Designing a nanobody against a stress-response A/B barrel protein

The target is a stress-response A/B barrel domain-containing protein: MIKHIVMWKLKEQAEGADRATNAREMKRRLDECATVVPGILTFEVTLAQPDLEATYDVVLYSEFADRAALEGYIKHPTHQAVVPFIGAIREGRQCMDYEV

The starting binder is a nanobody of 124 residues: QVQLQESGGGLVQAGGSLRLSCTTSGRTDSTRANSWFRQAPGEEREFVGAISRSDDSTYYADSVKGRFTISRDNAKNTFYLQMNSLKTEDTAVYYCAAFVARPSPYTYSLRAYWGQGTQVTVSS

Folding the sequences together gives this model.
Amino acid sequence: MIKHIVMWKLKEQAEGADRATNAREMKRRLDECATVVPGILTFEVTLAQPDLEATYDVVLYSEFADRAALEGYIKHPTHQAVVPFIGAIREGRQCMDYEV
Amino acid sequence: QVQLQESGGGLVQAGGSLRLSCTTSGRTDSTRANSWFRQAPGEEREFVGAISRSDDSTYYADSVKGRFTISRDNAKNTFYLQMNSLKTEDTAVYYCAAFVARPSPYTYSLRAYWGQGTQVTVSS
Repeated sequence: MIKHIVMWKLKEQAEGADRATNAREMKRRLDECATVVPGILTFEVTLAQPDLEATYDVVLYSEFADRAALEGYIKHPTHQAVVPFIGAIREGRQCMDYEV
Repeated sequence: QVQLQESGGGLVQAGGSLRLSCTTSGRTDSTRANSWFRQAPGEEREFVGAISRSDDSTYYADSVKGRFTISRDNAKNTFYLQMNSLKTEDTAVYYCAAFVARPSPYTYSLRAYWGQGTQVTVSS
């Protein structure tokens, strides 16, 4: 099983929208990726909540059956379509993939 | 709120076939995928295969590809694991699962619901 964990910090303003608007749009697009490969076992996209400490704006917590399932997610057209948008609105990205 | 029950387990000789059934009940309208896992004694639970709710695409672990097939009958709220060319290494408790979407304004998640398991024993 592969765990894929990513946190993003977003620009205050990008793509004609503020951080909060871009965070919601990013979540909407990432949510569409949750079922693109049946080997996705956990898929959780969360925005920073106003009443909880958060040093990042968006987090993805995901688990994949194996490396091939992760690769299929990465290469899927739905995911590939989101990548340029995320690149345009983010100012930071932290990622850790690990096998268990 | 989703309940799952496996059936069809038993004793079978190596090279034989067996079909498992998983009947689902409760709120199934948010289910995104159905899957099979197995656990041999002293081992961690292992992914076997899954079927997508949206387009019936399937995905299998390498150890079972070409031998196992997952299918669904929506009229019966049931999905199946057809196991062919069984090996002694396939001996395990088999679990079915449903992955249910739980969206909210701040969080999207898939939540897994599990059956109680059915024993499959492959003898040589």

Numbering runs sequentially along each chain, without an antibody scheme. The site centers on a target strand running from L41 to L47. Around it lie a helix bearing K27, D31 and A34, a loop from T35 to I40, another holding Q49 and P50, and a patch from A65 to A69.

The nanobody's CDR3 loop lies along that strand, with its Y106, Y108 and L110 making backbone hydrogen bonds to target L47, V45 and F43. CDR2 covers target P38, and framework residues F37 and F47 meet target L41.

All structures and outcomes here come from a model's predictions, not from experiments. Each trial makes one edit to the nanobody and is compared with the reference, the best design so far.

What happens with T107→Y, in CDR3? The edit is expected to reduce affinity. Threonine rests against target E44 and hydrogen bonds to target T46, whereas the tyrosine variant cannot be placed reliably. Both residues carry a hydroxyl, but tyrosine holds it much farther from the backbone, probably too far to keep that bond.

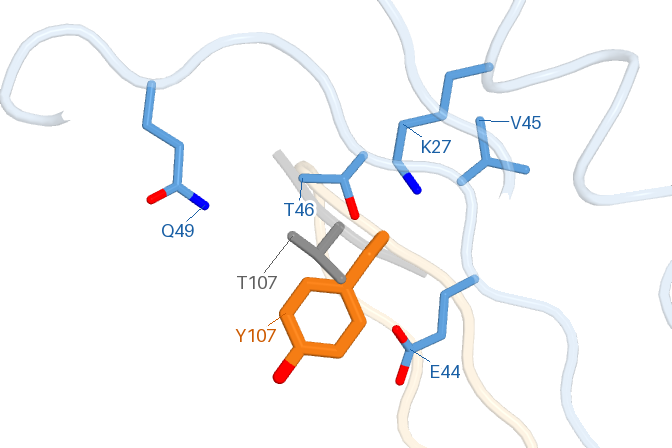
T107→Y, with the old side chain in gray, the new one in orange, and target residues including E44 and T46 in blue. Each close-up shows one of several predicted models, with close polar atoms joined by dashes; the text goes by what most predictions agree on, which may be fewer bonds.

How does L110→F, farther along CDR3, fare? It is disfavored by the calculation. Leucine lies against target F43 while their backbones pair. With phenylalanine the binding arrangement becomes uncertain, which suggests that an aromatic neighbor does not guarantee room for a second ring.

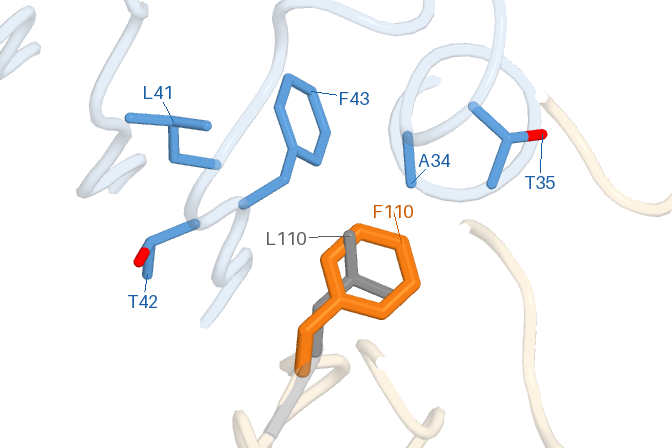
L110→F beside target A34 and F43.

What does the CDR3 edit Y106→I do? It is predicted to destabilize the complex. Tyrosine covers target Q49 and P50, and the isoleucine variant finds no dependable position. Flat aromatic rings often sit well against proline, a fit that a branched aliphatic chain may not reproduce.

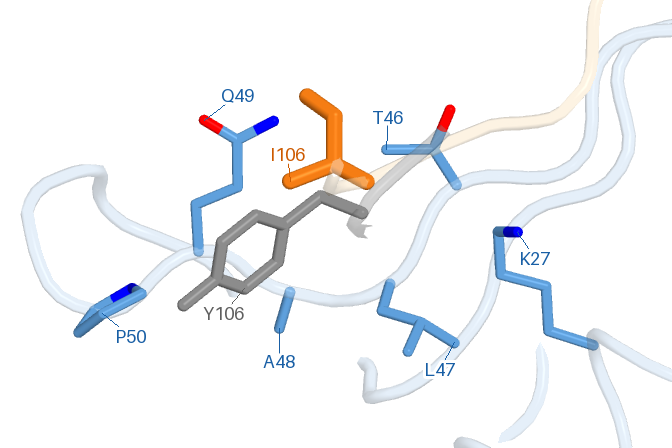
Y106→I, laid onto the reference pose, near target L47, Q49 and P50.

What follows when Y108→K puts a charge in CDR3? Binding is predicted to diminish. Tyrosine spans target D31, A34 and F43, linking helix and strand. Lysine could in principle pair with that aspartate, but the model settles on no clear complex. The ring's broad surface probably matters more here than an opposite charge.

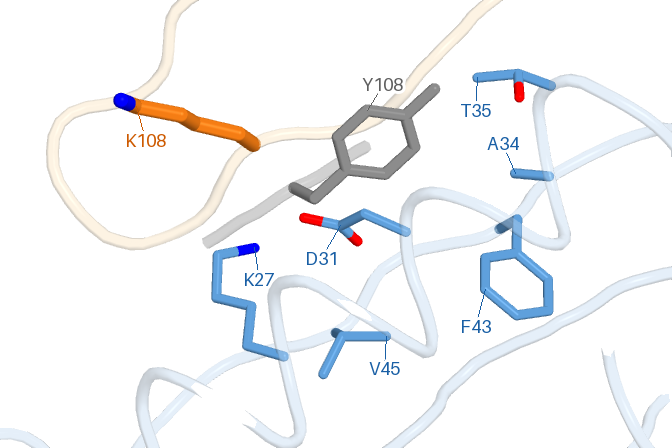
Y108→K among target D31, A34, F43 and V45.

How does position 107 respond to T107→L? The calculation disfavors the edit, and the nanobody's placement is uncertain. Leucine has no hydroxyl to offer target T46. Taken with the tyrosine result, this points to a preference for a small polar side chain.

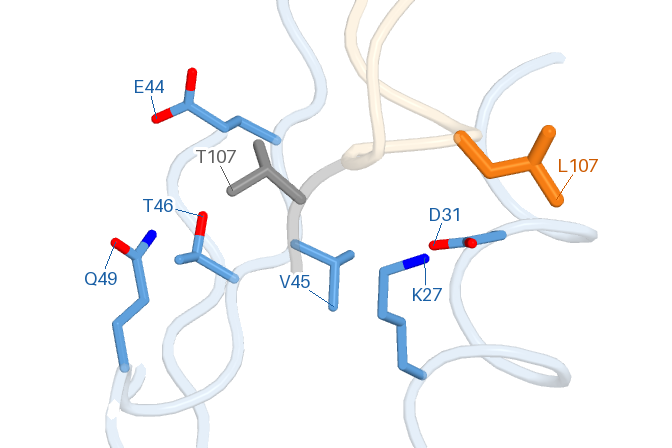
T107→L, overlaid on the reference pose, near target E44 and T46.

What about S57→Y, in CDR2? Affinity is expected to fall. Serine only grazes target P38, so there is little contact to lose, yet the tyrosine variant has no trustworthy binding geometry. Crowding is possible, but the contacts do not explain the result.

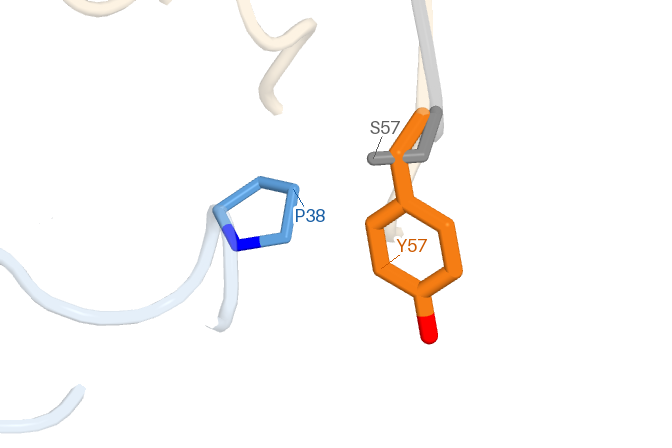
S57→Y, laid onto the reference pose, beside target P38.

Does L110→M, an exchange of hydrophobic residues in CDR3, change anything? It is predicted to diminish binding. Leucine's fit against target F43 gives way to an unresolved arrangement. Since phenylalanine also falls short, leucine's compact, branched shape seems to count as well as its hydrophobicity.

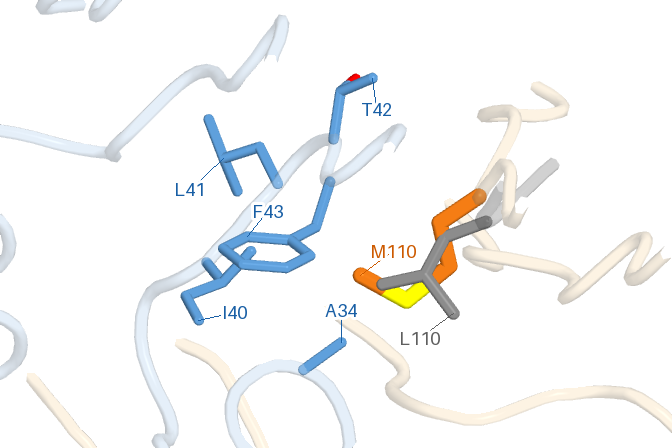
L110→M near target A34, I40 and F43.

What comes of F99→L, near the start of CDR3? The edit is expected to enhance affinity greatly, and this variant becomes the reference. Both side chains touch target L41, but elsewhere nanobody S109 gains a hydrogen bond to target E44. Removing the bulky ring may let the loop settle better along the strand.

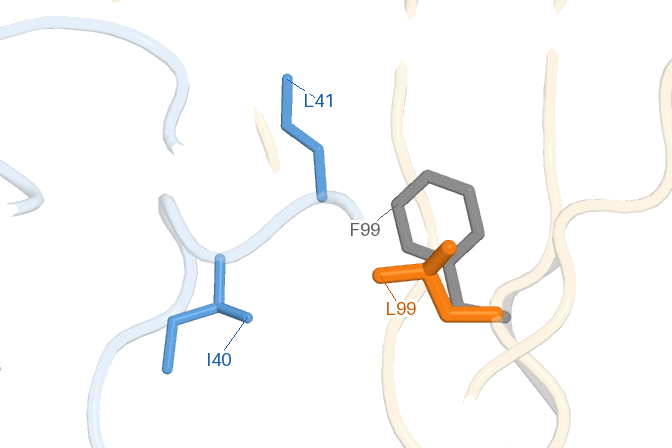
F99→L next to target I40 and L41.

How does P103→R, also in CDR3, turn out? It is predicted to stabilize the complex and is carried forward. Proline has no consistent partner, while arginine forms a salt bridge with target D31. Nanobody T107 also gains contact with target T46, although the backbone of nanobody S104 loses its hydrogen bond to target K27. The new charge pair plausibly outweighs that loss.

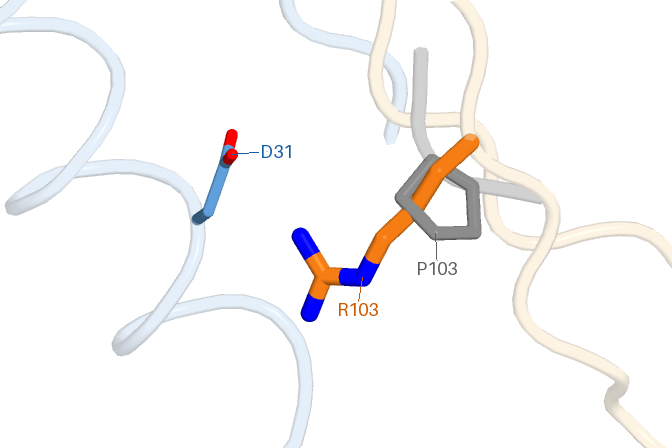
P103→R with target D31.

What is the effect of S52→N, in CDR2? The calculation favors it, so it joins the reference. Serine only brushes target P38. Asparagine rests against that proline and hydrogen bonds to the backbone of target T35. Its amide appears to supply both the reach and the polar group that this target loop can use.

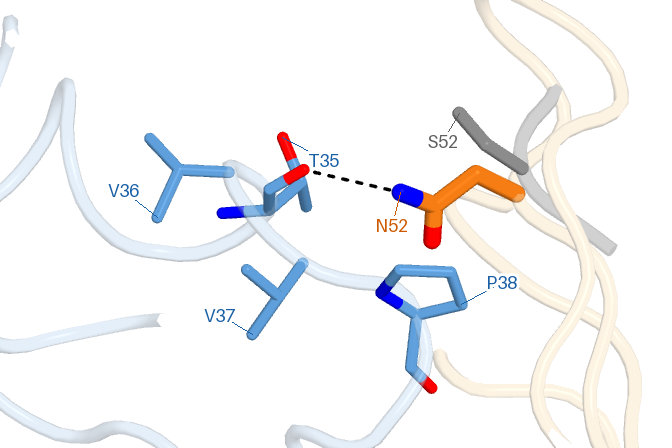
S52→N along the target loop from T35 to P38.

Where does S109→D, in CDR3, lead? It is predicted to destabilize the complex severely. Serine sits against target E44, and with aspartate no reliable complex emerges. The likely cause is repulsion between two neighboring negative charges.

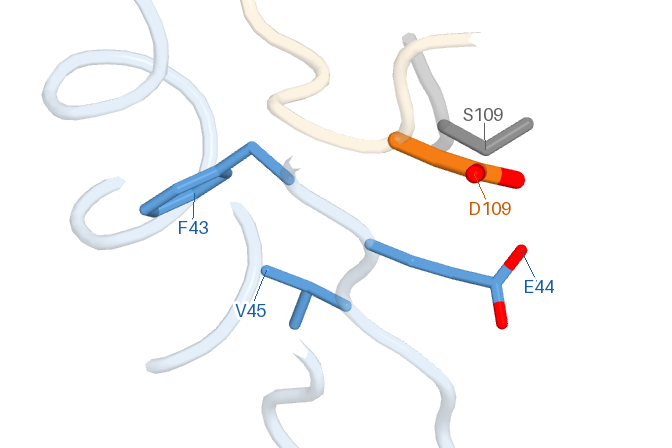
S109→D, overlaid on the reference pose, near target F43, E44 and V45.

What does L99→K do near the start of CDR3? Predicted affinity is essentially unchanged, and the reference keeps leucine. Lysine retains the contact with target L41 and adds hydrogen bonds to the backbone of target P38 and I40. Those bonds may only repay the cost of drawing a charged group out of water.

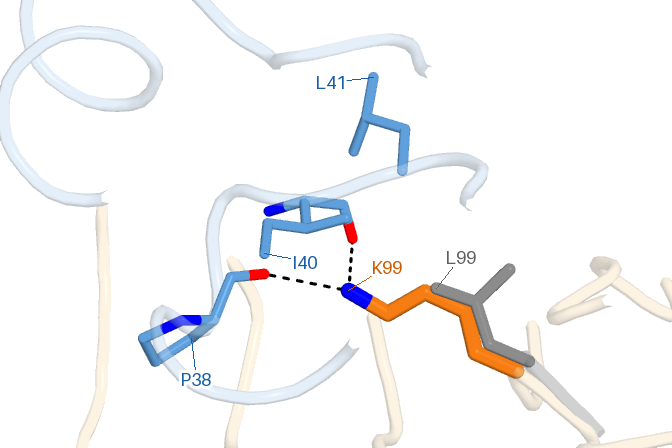
L99→K beside target P38, I40 and L41.

How does CDR2 take N52→I? The edit is expected to reduce affinity. Isoleucine only skims target T35, losing both the hydrogen bond there and the contact with target P38. The interface also shifts: nanobody F47 leaves target L41 and A65 for P38, nanobody Y59 loses target G39, and nanobody A112 pairs its backbone with target L41. The new contacts apparently do not make up for the old.

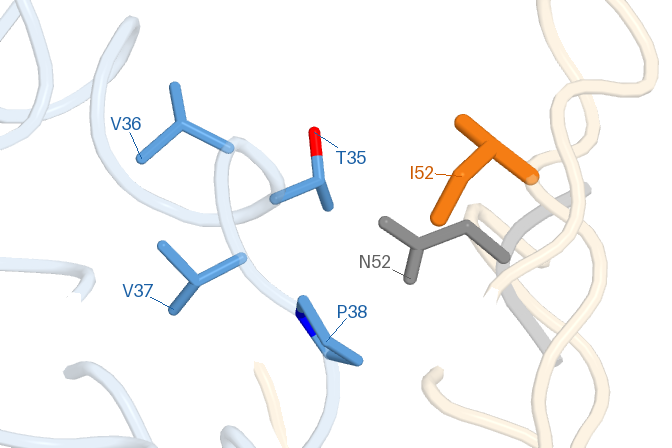
N52→I near target T35 and P38.

What results from Y106→D, in CDR3? Binding is predicted to diminish sharply. Aspartate keeps the backbone bond to target L47 and the contact with target Q49, but no longer covers target P50. Nanobody T107 also loses contact with target E44. Some changes look helpful, as nanobody R103 no longer sits close to the like charge of target K27 and nanobody S104 regains its bond to that lysine. Still, as with isoleucine, losing the ring seems to dominate.

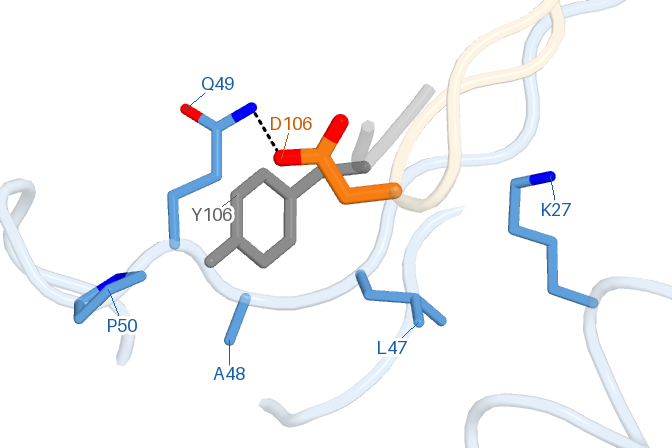
Y106→D with target K27, L47, Q49 and P50.

And what of N52→E, in CDR2? It is disfavored by the calculation. Glutamate makes only glancing contact with target T35. Nanobody F47 and Y59 again lose contacts, while nanobody A112 and W114 meet target L41. Neither a charged glutamate nor isoleucine can donate a side-chain hydrogen bond, which may be why asparagine suits this position better than both.

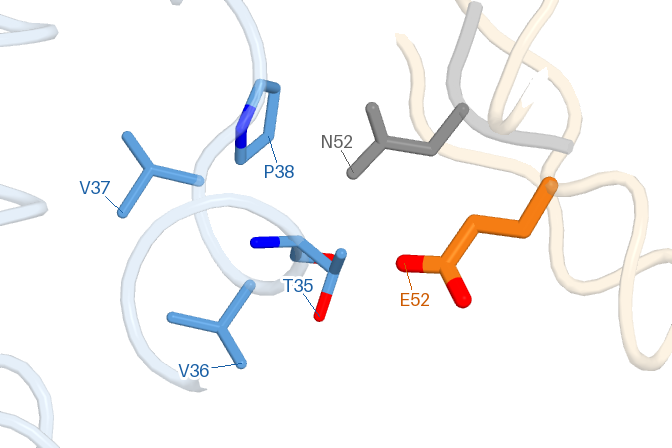
N52→E along the target loop from T35 to P38.

What happens with A112→P, near the end of CDR3? It is predicted to boost binding and enters the reference. Alanine has no lasting target contact, and proline touches target L41 and T42 only lightly. Meanwhile nanobody Y59 loses its bond to the backbone of target A69, and nanobody L99 loses contact with target L41. The contacts do not explain the gain, though proline may stiffen the loop in a useful shape.

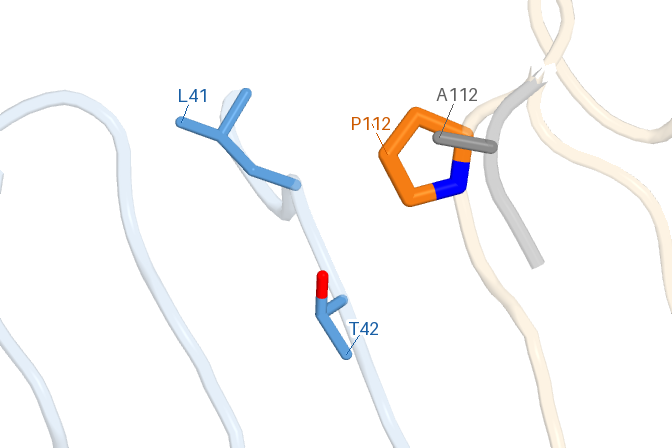
A112→P beside target L41 and T42.

How does P112→S compare at the same position? Affinity is expected to drop, so proline stays. Serine hydrogen bonds to the backbone of target L41, and nanobody R111 gains a salt bridge with target E44. A loss despite these additions fits the idea that proline contributes through loop shape, without proving it.

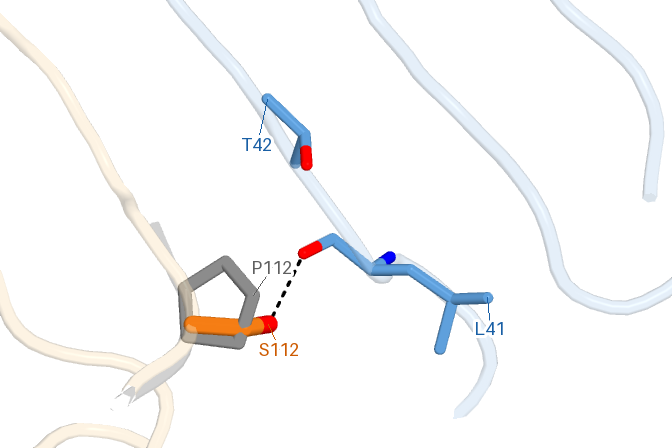
P112→S beside target L41 and T42.

What does Y59→F, which removes a hydroxyl in CDR2, bring about? It is predicted to destabilize the complex. The ring still covers target P38, G39, D66 and A69, but the hydrogen bond to D66 is gone. That bond is the likeliest explanation, and renewed contact between nanobody L99 and target L41 does not appear to compensate.

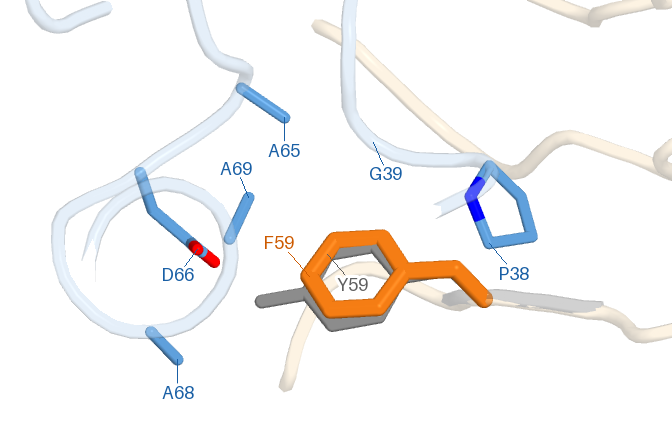
Y59→F among target P38, G39, D66 and A69.

How does Y108→L fare in CDR3? The calculation disfavors it. Leucine keeps the backbone bond to target V45 and the contact with target D31, but loses target A34. Together with the lysine result, this suggests that the position needs the breadth of an aromatic ring against the helix.

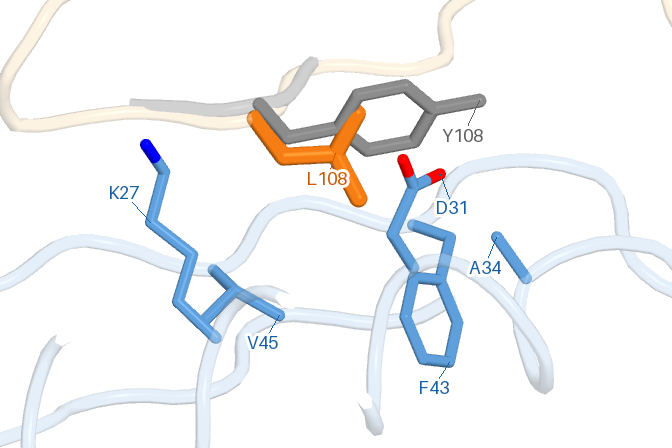
Y108→L near target D31, A34 and V45.

The best design overall carries F99→L, P103→R, S52→N and A112→P. The calculation strongly favors it over the starting nanobody and models its interface with confidence.

Its sequence is: QVQLQESGGGLVQAGGSLRLSCTTSGRTDSTRANSWFRQAPGEEREFVGAINRSDDSTYYADSVKGRFTISRDNAKNTFYLQMNSLKTEDTAVYYCAALVARRSPYTYSLRPYWGQGTQVTVSS

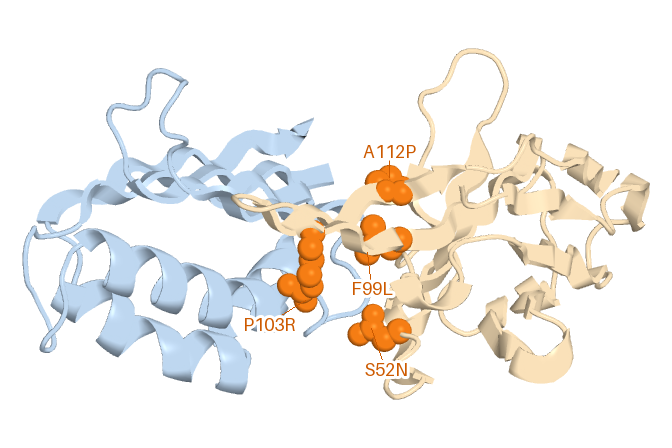
The whole final complex, with the target in pale blue, the nanobody in pale orange, and side chains that differ from the start as orange spheres.

What, then, does this target want from a binder? The predictions favor a CDR3 that pairs backbone to backbone with the target strand, with nanobody positions 106 to 110 at the core of the interface. They favor tyrosine at 106 over target Q49 and P50, a small polar threonine at 107 for target T46, and tyrosine at 108 against target D31 and A34. A neutral serine suits 109, beside target E44, and leucine suits 110, against target F43.

Around that core, the predictions favor arginine at nanobody position 103 for target D31, asparagine at 52 for the backbone of target T35, and tyrosine at 59, whose hydroxyl reaches target D66. Leucine or lysine serves at 99, and proline is preferred at 112. The calculation argues against a negative charge facing target E44, the loss of the ring at 106 or 108, large side chains at 57 or 107, and phenylalanine at 99 or 110. Even an added hydrogen bond or salt bridge is not always favored, so each is best judged alongside what the edit takes away.